Researcher: The starting design is a nanobody against a bacterial glyoxalase/bleomycin resistance protein/dioxygenase.

Target: MKIEHFACQVADADAVASWYSQHLGFTVKRSGEAGYPMHFLLDQSGEVMIEFYTNPSIETPVYSAMNPLVFHIAFVCDDPETTTTRLCAAGAALVSGPDETAAGDKLAMLRDPWGLAIQLCQRATPML

Starting design: EVQLVESGGGLVQPGGSLTLSCAASGFTFSDYVMAWYRQAPGKKRELVAGINEVGLTYYADSVKGRFTISRDNAKNSVYLQMNSLRAEDTAVYYCAALIYDERARKWKLYWGQGTLVTVSS

Computed backbone of the complex, before any changes:
């Protein structure tokens, strides 16, 4: 089994998709038909997608109220310090780090402009 | 050659104010994000405030409401107004520029030498 995608209900799928494409290097693979805000975003690996949609039948979580350890999306990152500054200048908020763990990993936790927790990971030994 | 020169650091009492300045050269200043970092003794360097090319600002939670970042593109300068200073604000403050390196295909942070701010009674 391979992960094809993760899906998130968001308040403005068009704006979310635009932000992830512009700042995290995602490519829009497929969008919803006219009048349905939905986007499949393919990551830079070409192997995994995130689906963002604004379904009017579903309540949007208050992501900023969720502890980041409940749910977050983690990215491979070459330079967490530089990337933290770039994403914060684009409307993200820094939650913690970048900090080095005992294992030598550099980790930063942020929230995107909609409060969704995202993690930047520079591993001492790459896991992927 | 990118150069960033900070000034305005010093000794100040708790509750006092300081303005830090950073003069930038060697790049197209108006095109890039400018930021202030700080490093307290024994701690990691942390992002304090940022301002992008269109004037959107970011502040660390620890300084929101007390610090204000601004830029003057005509003078190639970025400023940090620090009000209601506390002992925990004691640090070396660094100006930083976030510049896209076309050769490396990467964003890079460029640093000034730092200016010391000491908040002490």
């Amino acid at each position: 089994m391979k992960i094809e995608h993760f899906a998130c209900q968001v308040a403005d799928a068009d704006a979310v998709a635009s932000w992830y494409s512009q700042h995290l290097g995602f490519t829009v693979k497929r969008s919803g038909e006219a009048g349905y805000p939905m986007h499949f975003l393919l990551d830079q690996s070409g192997e995994v997608m995130i689906e963002f949609y604004t379904n009017p039948s579903i309540e949007t979580p208050v992501y900023s109220a969720m502890n980041p350890l409940v749910f977050h999306i983690a990215f491979v990152c070459d330079d967490p310090e530089t990337t933290t500054t770039r994403l914060c200048a684009a409307g993200a908020a820094l939650v913690s780090g970048p900090d080095e763990t005992a294992a030598g990993d550099k980790l930063a936790m942020l929230r995107d402009p909609w409060g969704l927790a995202i993690q930047l990971c520079q591993r001492a030994t790459p896991m992927l | 050659e990118v150069q960033l020169v900070e000034s305005g650091g010093g000794l100040v009492q708790p509750g006092g104010s300081l303005t830090l300045s950073c003069a930038a050269s060697g790049f197209t200043f108006s095109d890039y994000v400018m930021a202030w970092y700080r490093q307290a003794p024994g701690k990691k360097r942390e992002l304090v405030a940022g301002i992008n090319e269109v004037g959107l600002t970011y502040y660390a939670d620890s300084v929101k409401g007390r610090f204000t970042i601004s830029r003057d593109n005509a003078k190639n300068s970025v400023y940090l107004q620090m009000n209601s200073l506390r002992a925990e604000d004691t640090a070396v403050y660094y100006c930083a520029a976030l510049i896209y390196d076309e050769r490396a295909r990467k964003w890079k942070l460029y640093w000034g030498q730092g200016t010391l701010v000491t908040v002490s009674s």

With each chain numbered sequentially, how does the binder sit?

Modeller: Every structure and outcome here is computed, not measured. The binder lies along the target helix from Glu81 to Ala90. Its framework residues Tyr37, Arg45 and Leu47 meet target Glu81, Thr85 and Cys88, while CDR1 and CDR2 reach target Ala89 and CDR3 covers target Thr82 and Arg86.

Researcher: What about threonine in place of the binder's Trp107, which rests on target Arg86 from CDR3?

Modeller: The predicted effect is neutral, so the start remains the running best. Threonine only grazes target Thr82, suggesting that the large ring adds little.

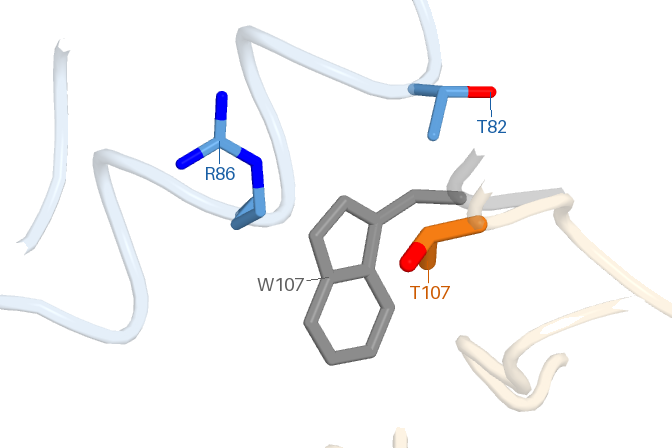
Threonine in place of Trp107 near target Thr82 and Arg86, with the old side chain gray, the new one orange and target residues blue. Each close-up shows one of several predicted models, with close polar atoms joined by dashes; some don't hold up in repeat predictions, and the text doesn't count them.

Researcher: And isoleucine in place of Asn52, the CDR2 residue hydrogen-bonded to the backbone of target Ala89?

Modeller: That is predicted to diminish binding greatly. No reliable pose emerges, perhaps because isoleucine's side chain cannot make that bond.

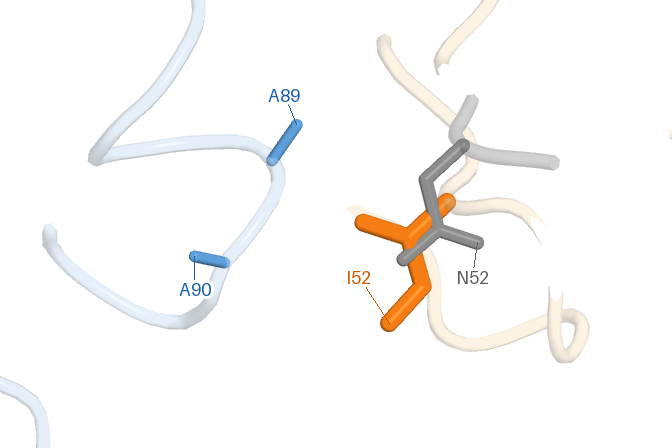
Isoleucine in place of Asn52, near target Ala89 and Ala90.

Researcher: In CDR3, Leu98 lies against target Thr82, Thr85 and Arg86. What does isoleucine do in its place?

Modeller: This candidate is superior by the score and becomes the running best. It touches the same residues, so the contacts leave the gain unexplained.

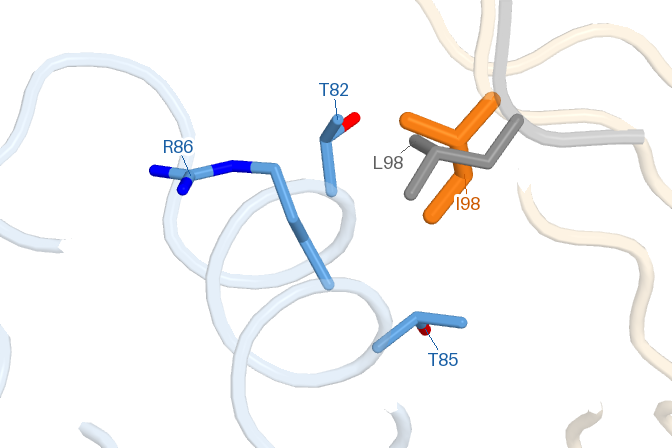
Isoleucine in place of Leu98, near target Thr82, Thr85 and Arg86.

Researcher: Consider arginine in place of Val54, glycine in place of Arg105 and aspartate in place of Trp107. Only the tryptophan has a steady contact, with target Arg86.

Modeller: Together they are predicted to boost binding, and all are carried forward. Asp107 forms a salt bridge with target Arg86 and a hydrogen bond to target Thr83, while Arg54 and Gly105 merely brush target Gln22 and Gln44, respectively. The pose shifts, bringing binder Val33 and Tyr100 against target Arg86 and parting binder Lys44 from target Asp99. The new charge pairing plausibly helps, but this candidate cannot separate the mutations.

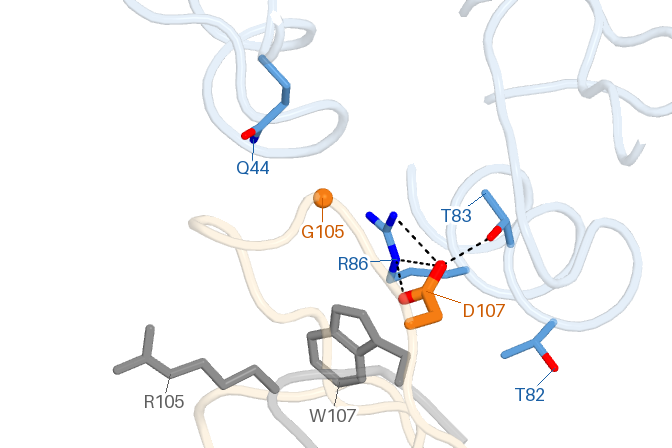
Aspartate in place of Trp107 and glycine in place of Arg105, near target Gln44, Thr82, Thr83 and Arg86.

Researcher: What of asparagine in place of Leu56, leucine in place of Ala104 and tryptophan in place of Asp107? Leu56 skims target Ala89, Ala104 skims target Gln44, and Asp107 holds that salt bridge.

Modeller: The predicted effect is strongly negative. Asn56 still skims target Ala89, Leu104 has no steady partner, and Trp107 lies on target Arg86 in a shifted pose. Losing aspartate's polar bonds is a likely contributor.

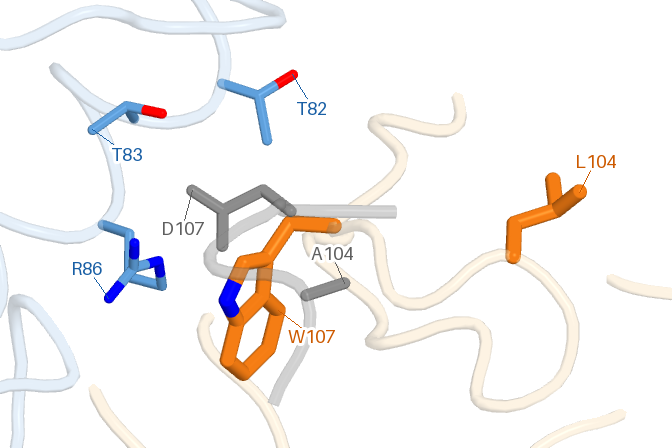
Tryptophan in place of Asp107 and leucine in place of Ala104, with target Thr82, Thr83 and Arg86.

Researcher: How does asparagine fare in place of Tyr100, which leans on target Arg86 from CDR3?

Modeller: It is far inferior by the score, with no dependable pose. Asparagine probably lacks the reach and flat surface to cover the arginine.

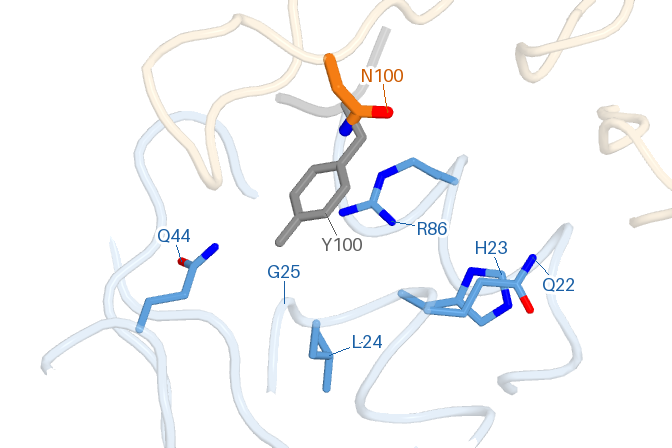
Asparagine in place of Tyr100, with target Leu24, Gly25, Gln44 and Arg86.

Researcher: And threonine in place of Ala104, the CDR3 residue just touching target Gln44?

Modeller: Predicted binding is about unchanged, and the running best keeps alanine. Threonine's contact is equally faint, suggesting a peripheral position.

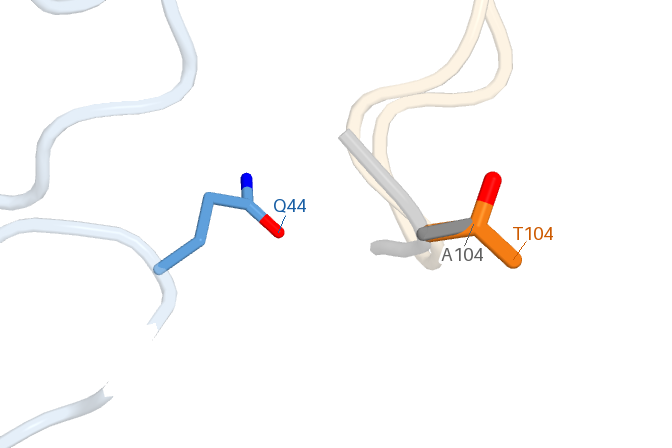
Threonine in place of Ala104, near target Gln44.

Researcher: Take asparagine in place of Arg54, aspartate in place of Tyr58 and tryptophan in place of Ile98. Arg54 grazes target Gln22, Tyr58 covers target Cys88 and Ala89, and Ile98 meets target Thr82, Thr85 and Arg86.

Modeller: This combination is predicted to diminish binding sharply and yields no trustworthy pose. Tryptophan may crowd the helix, or aspartate may forfeit the tyrosine's packing, but neither is isolated.

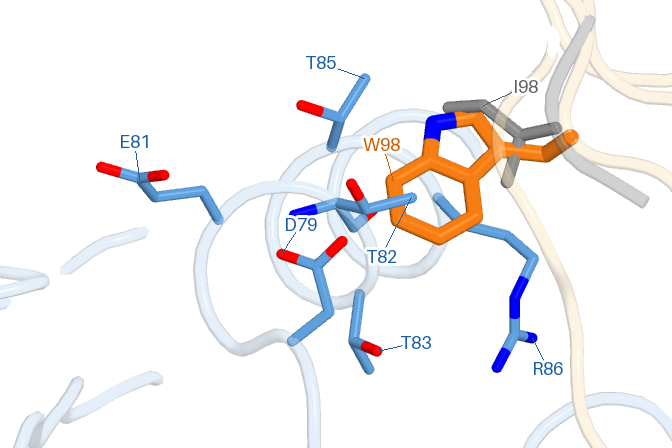
Tryptophan in place of Ile98, overlaid on the earlier design's pose near target Thr82, Thr85 and Arg86.

Researcher: What about histidine in place of Glu102, arginine in place of Ala104 and tyrosine in place of Leu109? Glu102's backbone hydrogen-bonds to target Gln44, which Ala104 brushes, and Leu109 sits on target Thr82.

Modeller: By the score, this candidate is much inferior. Its placement is uncertain, so contacts cannot say why, though added bulk or altered charge in CDR3 could be responsible.

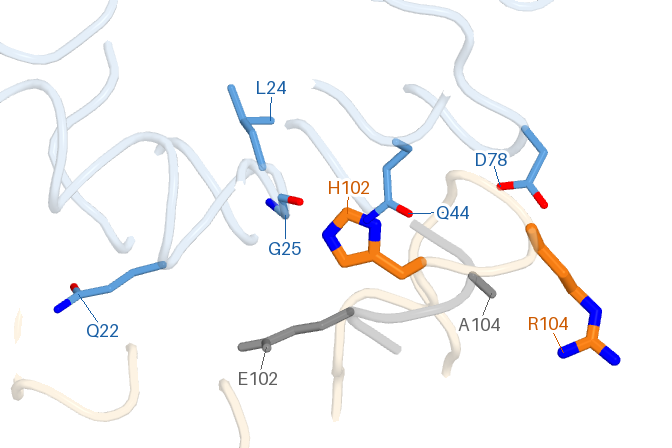
Histidine in place of Glu102 and arginine in place of Ala104, overlaid on the earlier design's pose near target Gln22, Gln44 and Asp78.

Researcher: In the running best, Asn52 both touches target Ala89 and bonds to its backbone. How does isoleucine do in its place here?

Modeller: The predicted effect is again heavily negative. Isoleucine settles against target Ala89 and Ala90 without the hydrogen bond, so nonpolar contact seems a poor substitute.

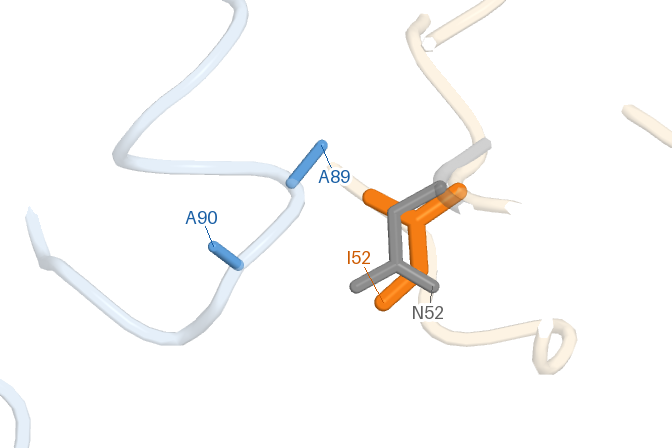
Isoleucine in place of Asn52, beside target Ala89 and Ala90.

Researcher: And phenylalanine in place of Asn52, at that same contact?

Modeller: It is predicted to diminish binding severely, with no convincing pose. The ring cannot donate the hydrogen bond and may also be too large.

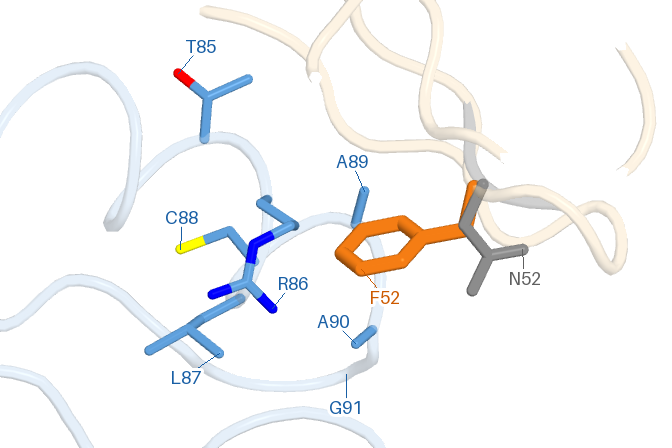
Phenylalanine in place of Asn52, overlaid on the earlier design's pose beside target Thr85 through Gly91.

Researcher: In CDR1, Val33 contacts target Arg86. What happens with tyrosine in its place?

Modeller: The candidate is far inferior by the score and has no settled pose. The space beside the helix may be too tight for a ring.

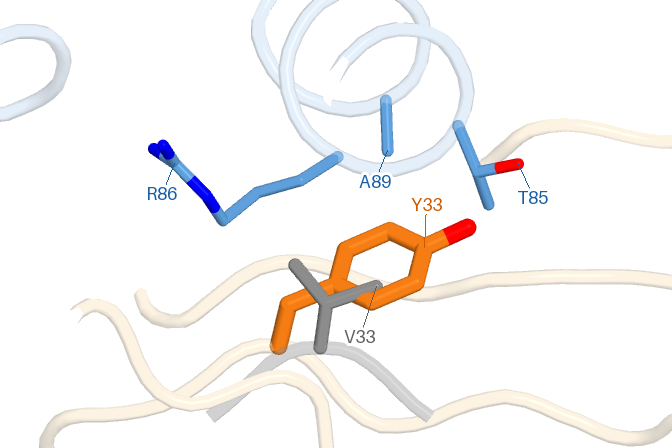
Tyrosine in place of Val33, near target Thr85, Arg86 and Ala89.

Researcher: What about isoleucine in place of Leu109, which rests on target Thr82?

Modeller: The predicted effect is positive, making this the running best. Ile109 keeps that contact. Binder Tyr37 now presses against target Thr85 and binder Leu56 against target Ala89 and Ala90, while binder Tyr58 leaves target Ala89. The different branching may let the binder seat more snugly.

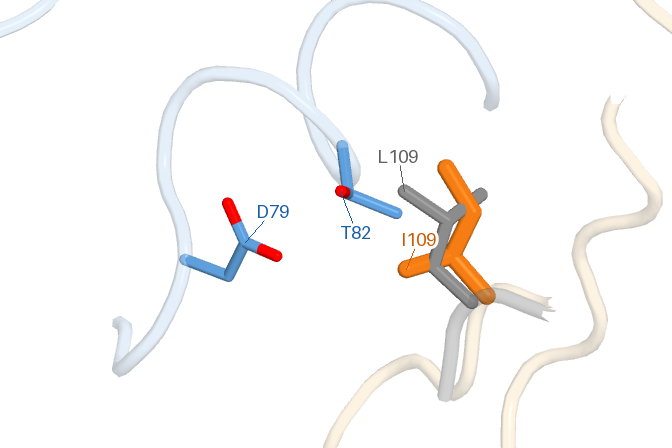
Isoleucine in place of Leu109, near target Asp79 and Thr82.

Researcher: Consider alanine in place of Tyr58, leucine in place of Ile98 and leucine in place of Gly105. Tyr58 covers target Cys88, Ile98 meets target Thr82, Thr85 and Arg86, and Gly105 skims target Gln44.

Modeller: These mutations are predicted to diminish binding greatly, leaving no reliable pose. They undo an earlier gain, remove an aromatic contact and may stiffen CDR3, but each one's share is unknown.

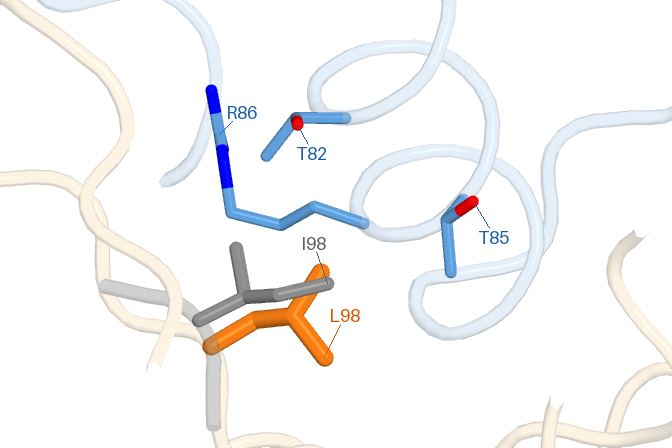
Leucine in place of Ile98, near target Thr82, Thr85 and Arg86.

Researcher: What does tryptophan in place of Asp107 do alone? The aspartate touches target Thr82 and bonds to target Thr83 and Arg86.

Modeller: Its predicted effect is strongly negative. Tryptophan lies on target Arg86 without either bond, and binder Tyr100 loses that arginine. This isolates aspartate's value, which probably comes from its polar bonds.

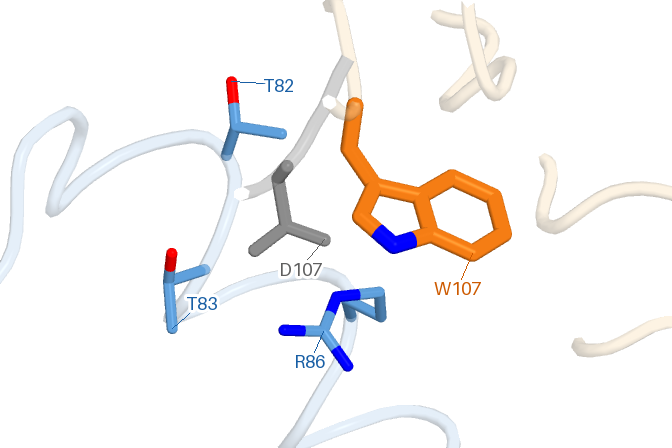
Tryptophan in place of Asp107, near target Thr82, Thr83 and Arg86.

Researcher: And alanine in place of Asp107, starting from those same contacts?

Modeller: It too is far inferior by the score. Alanine only grazes target Thr82, and binder Ile98 and Tyr100 both lose target Arg86. Since small and large replacements both suffer, the missing charge and hydrogen bond are likelier causes than size.

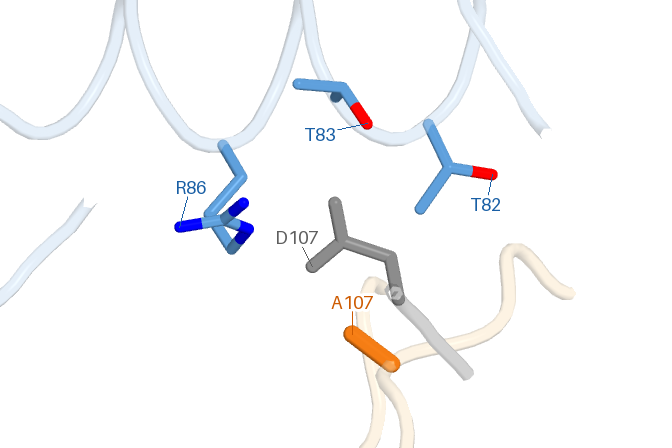
Alanine in place of Asp107, near target Thr82, Thr83 and Arg86.

Researcher: Which design is best overall?

Modeller: The one carrying Arg54, Ile98, Gly105, Asp107 and Ile109. It is far superior to the start by the score, and its interface is confidently predicted.

Final design: EVQLVESGGGLVQPGGSLTLSCAASGFTFSDYVMAWYRQAPGKKRELVAGINERGLTYYADSVKGRFTISRDNAKNSVYLQMNSLRAEDTAVYYCAAIIYDERAGKDKIYWGQGTLVTVSS

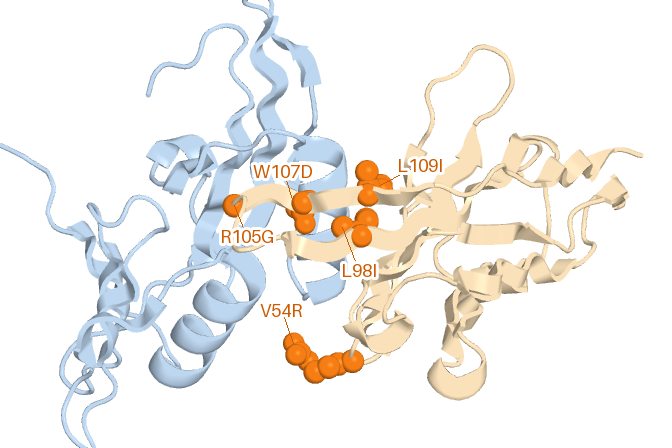
The final complex, with the target pale blue, the binder pale orange and side chains that differ from the start as orange spheres.

Researcher: What does this target want from a binder?

Modeller: The predictions favor compact packing along the target helix, with a polar anchor toward each end. Binder Asp107 supplies a carboxylate for target Thr83 and Arg86, and binder Asn52 a small hydrogen-bond donor for the backbone of target Ala89. Isoleucine is preferred over leucine at binder positions 98 and 109, both against target Thr82, and the ring of binder Tyr100 suits target Arg86.

Binder Tyr37 and Leu47 on target Thr85, binder Tyr58 on target Cys88 and binder Lys106 paired with target Asp78 extend the modelled interface, though none is tested alone. The predictions argue against nonpolar replacements at either anchor, a bulky ring at binder position 33 and a short polar side chain at binder position 100.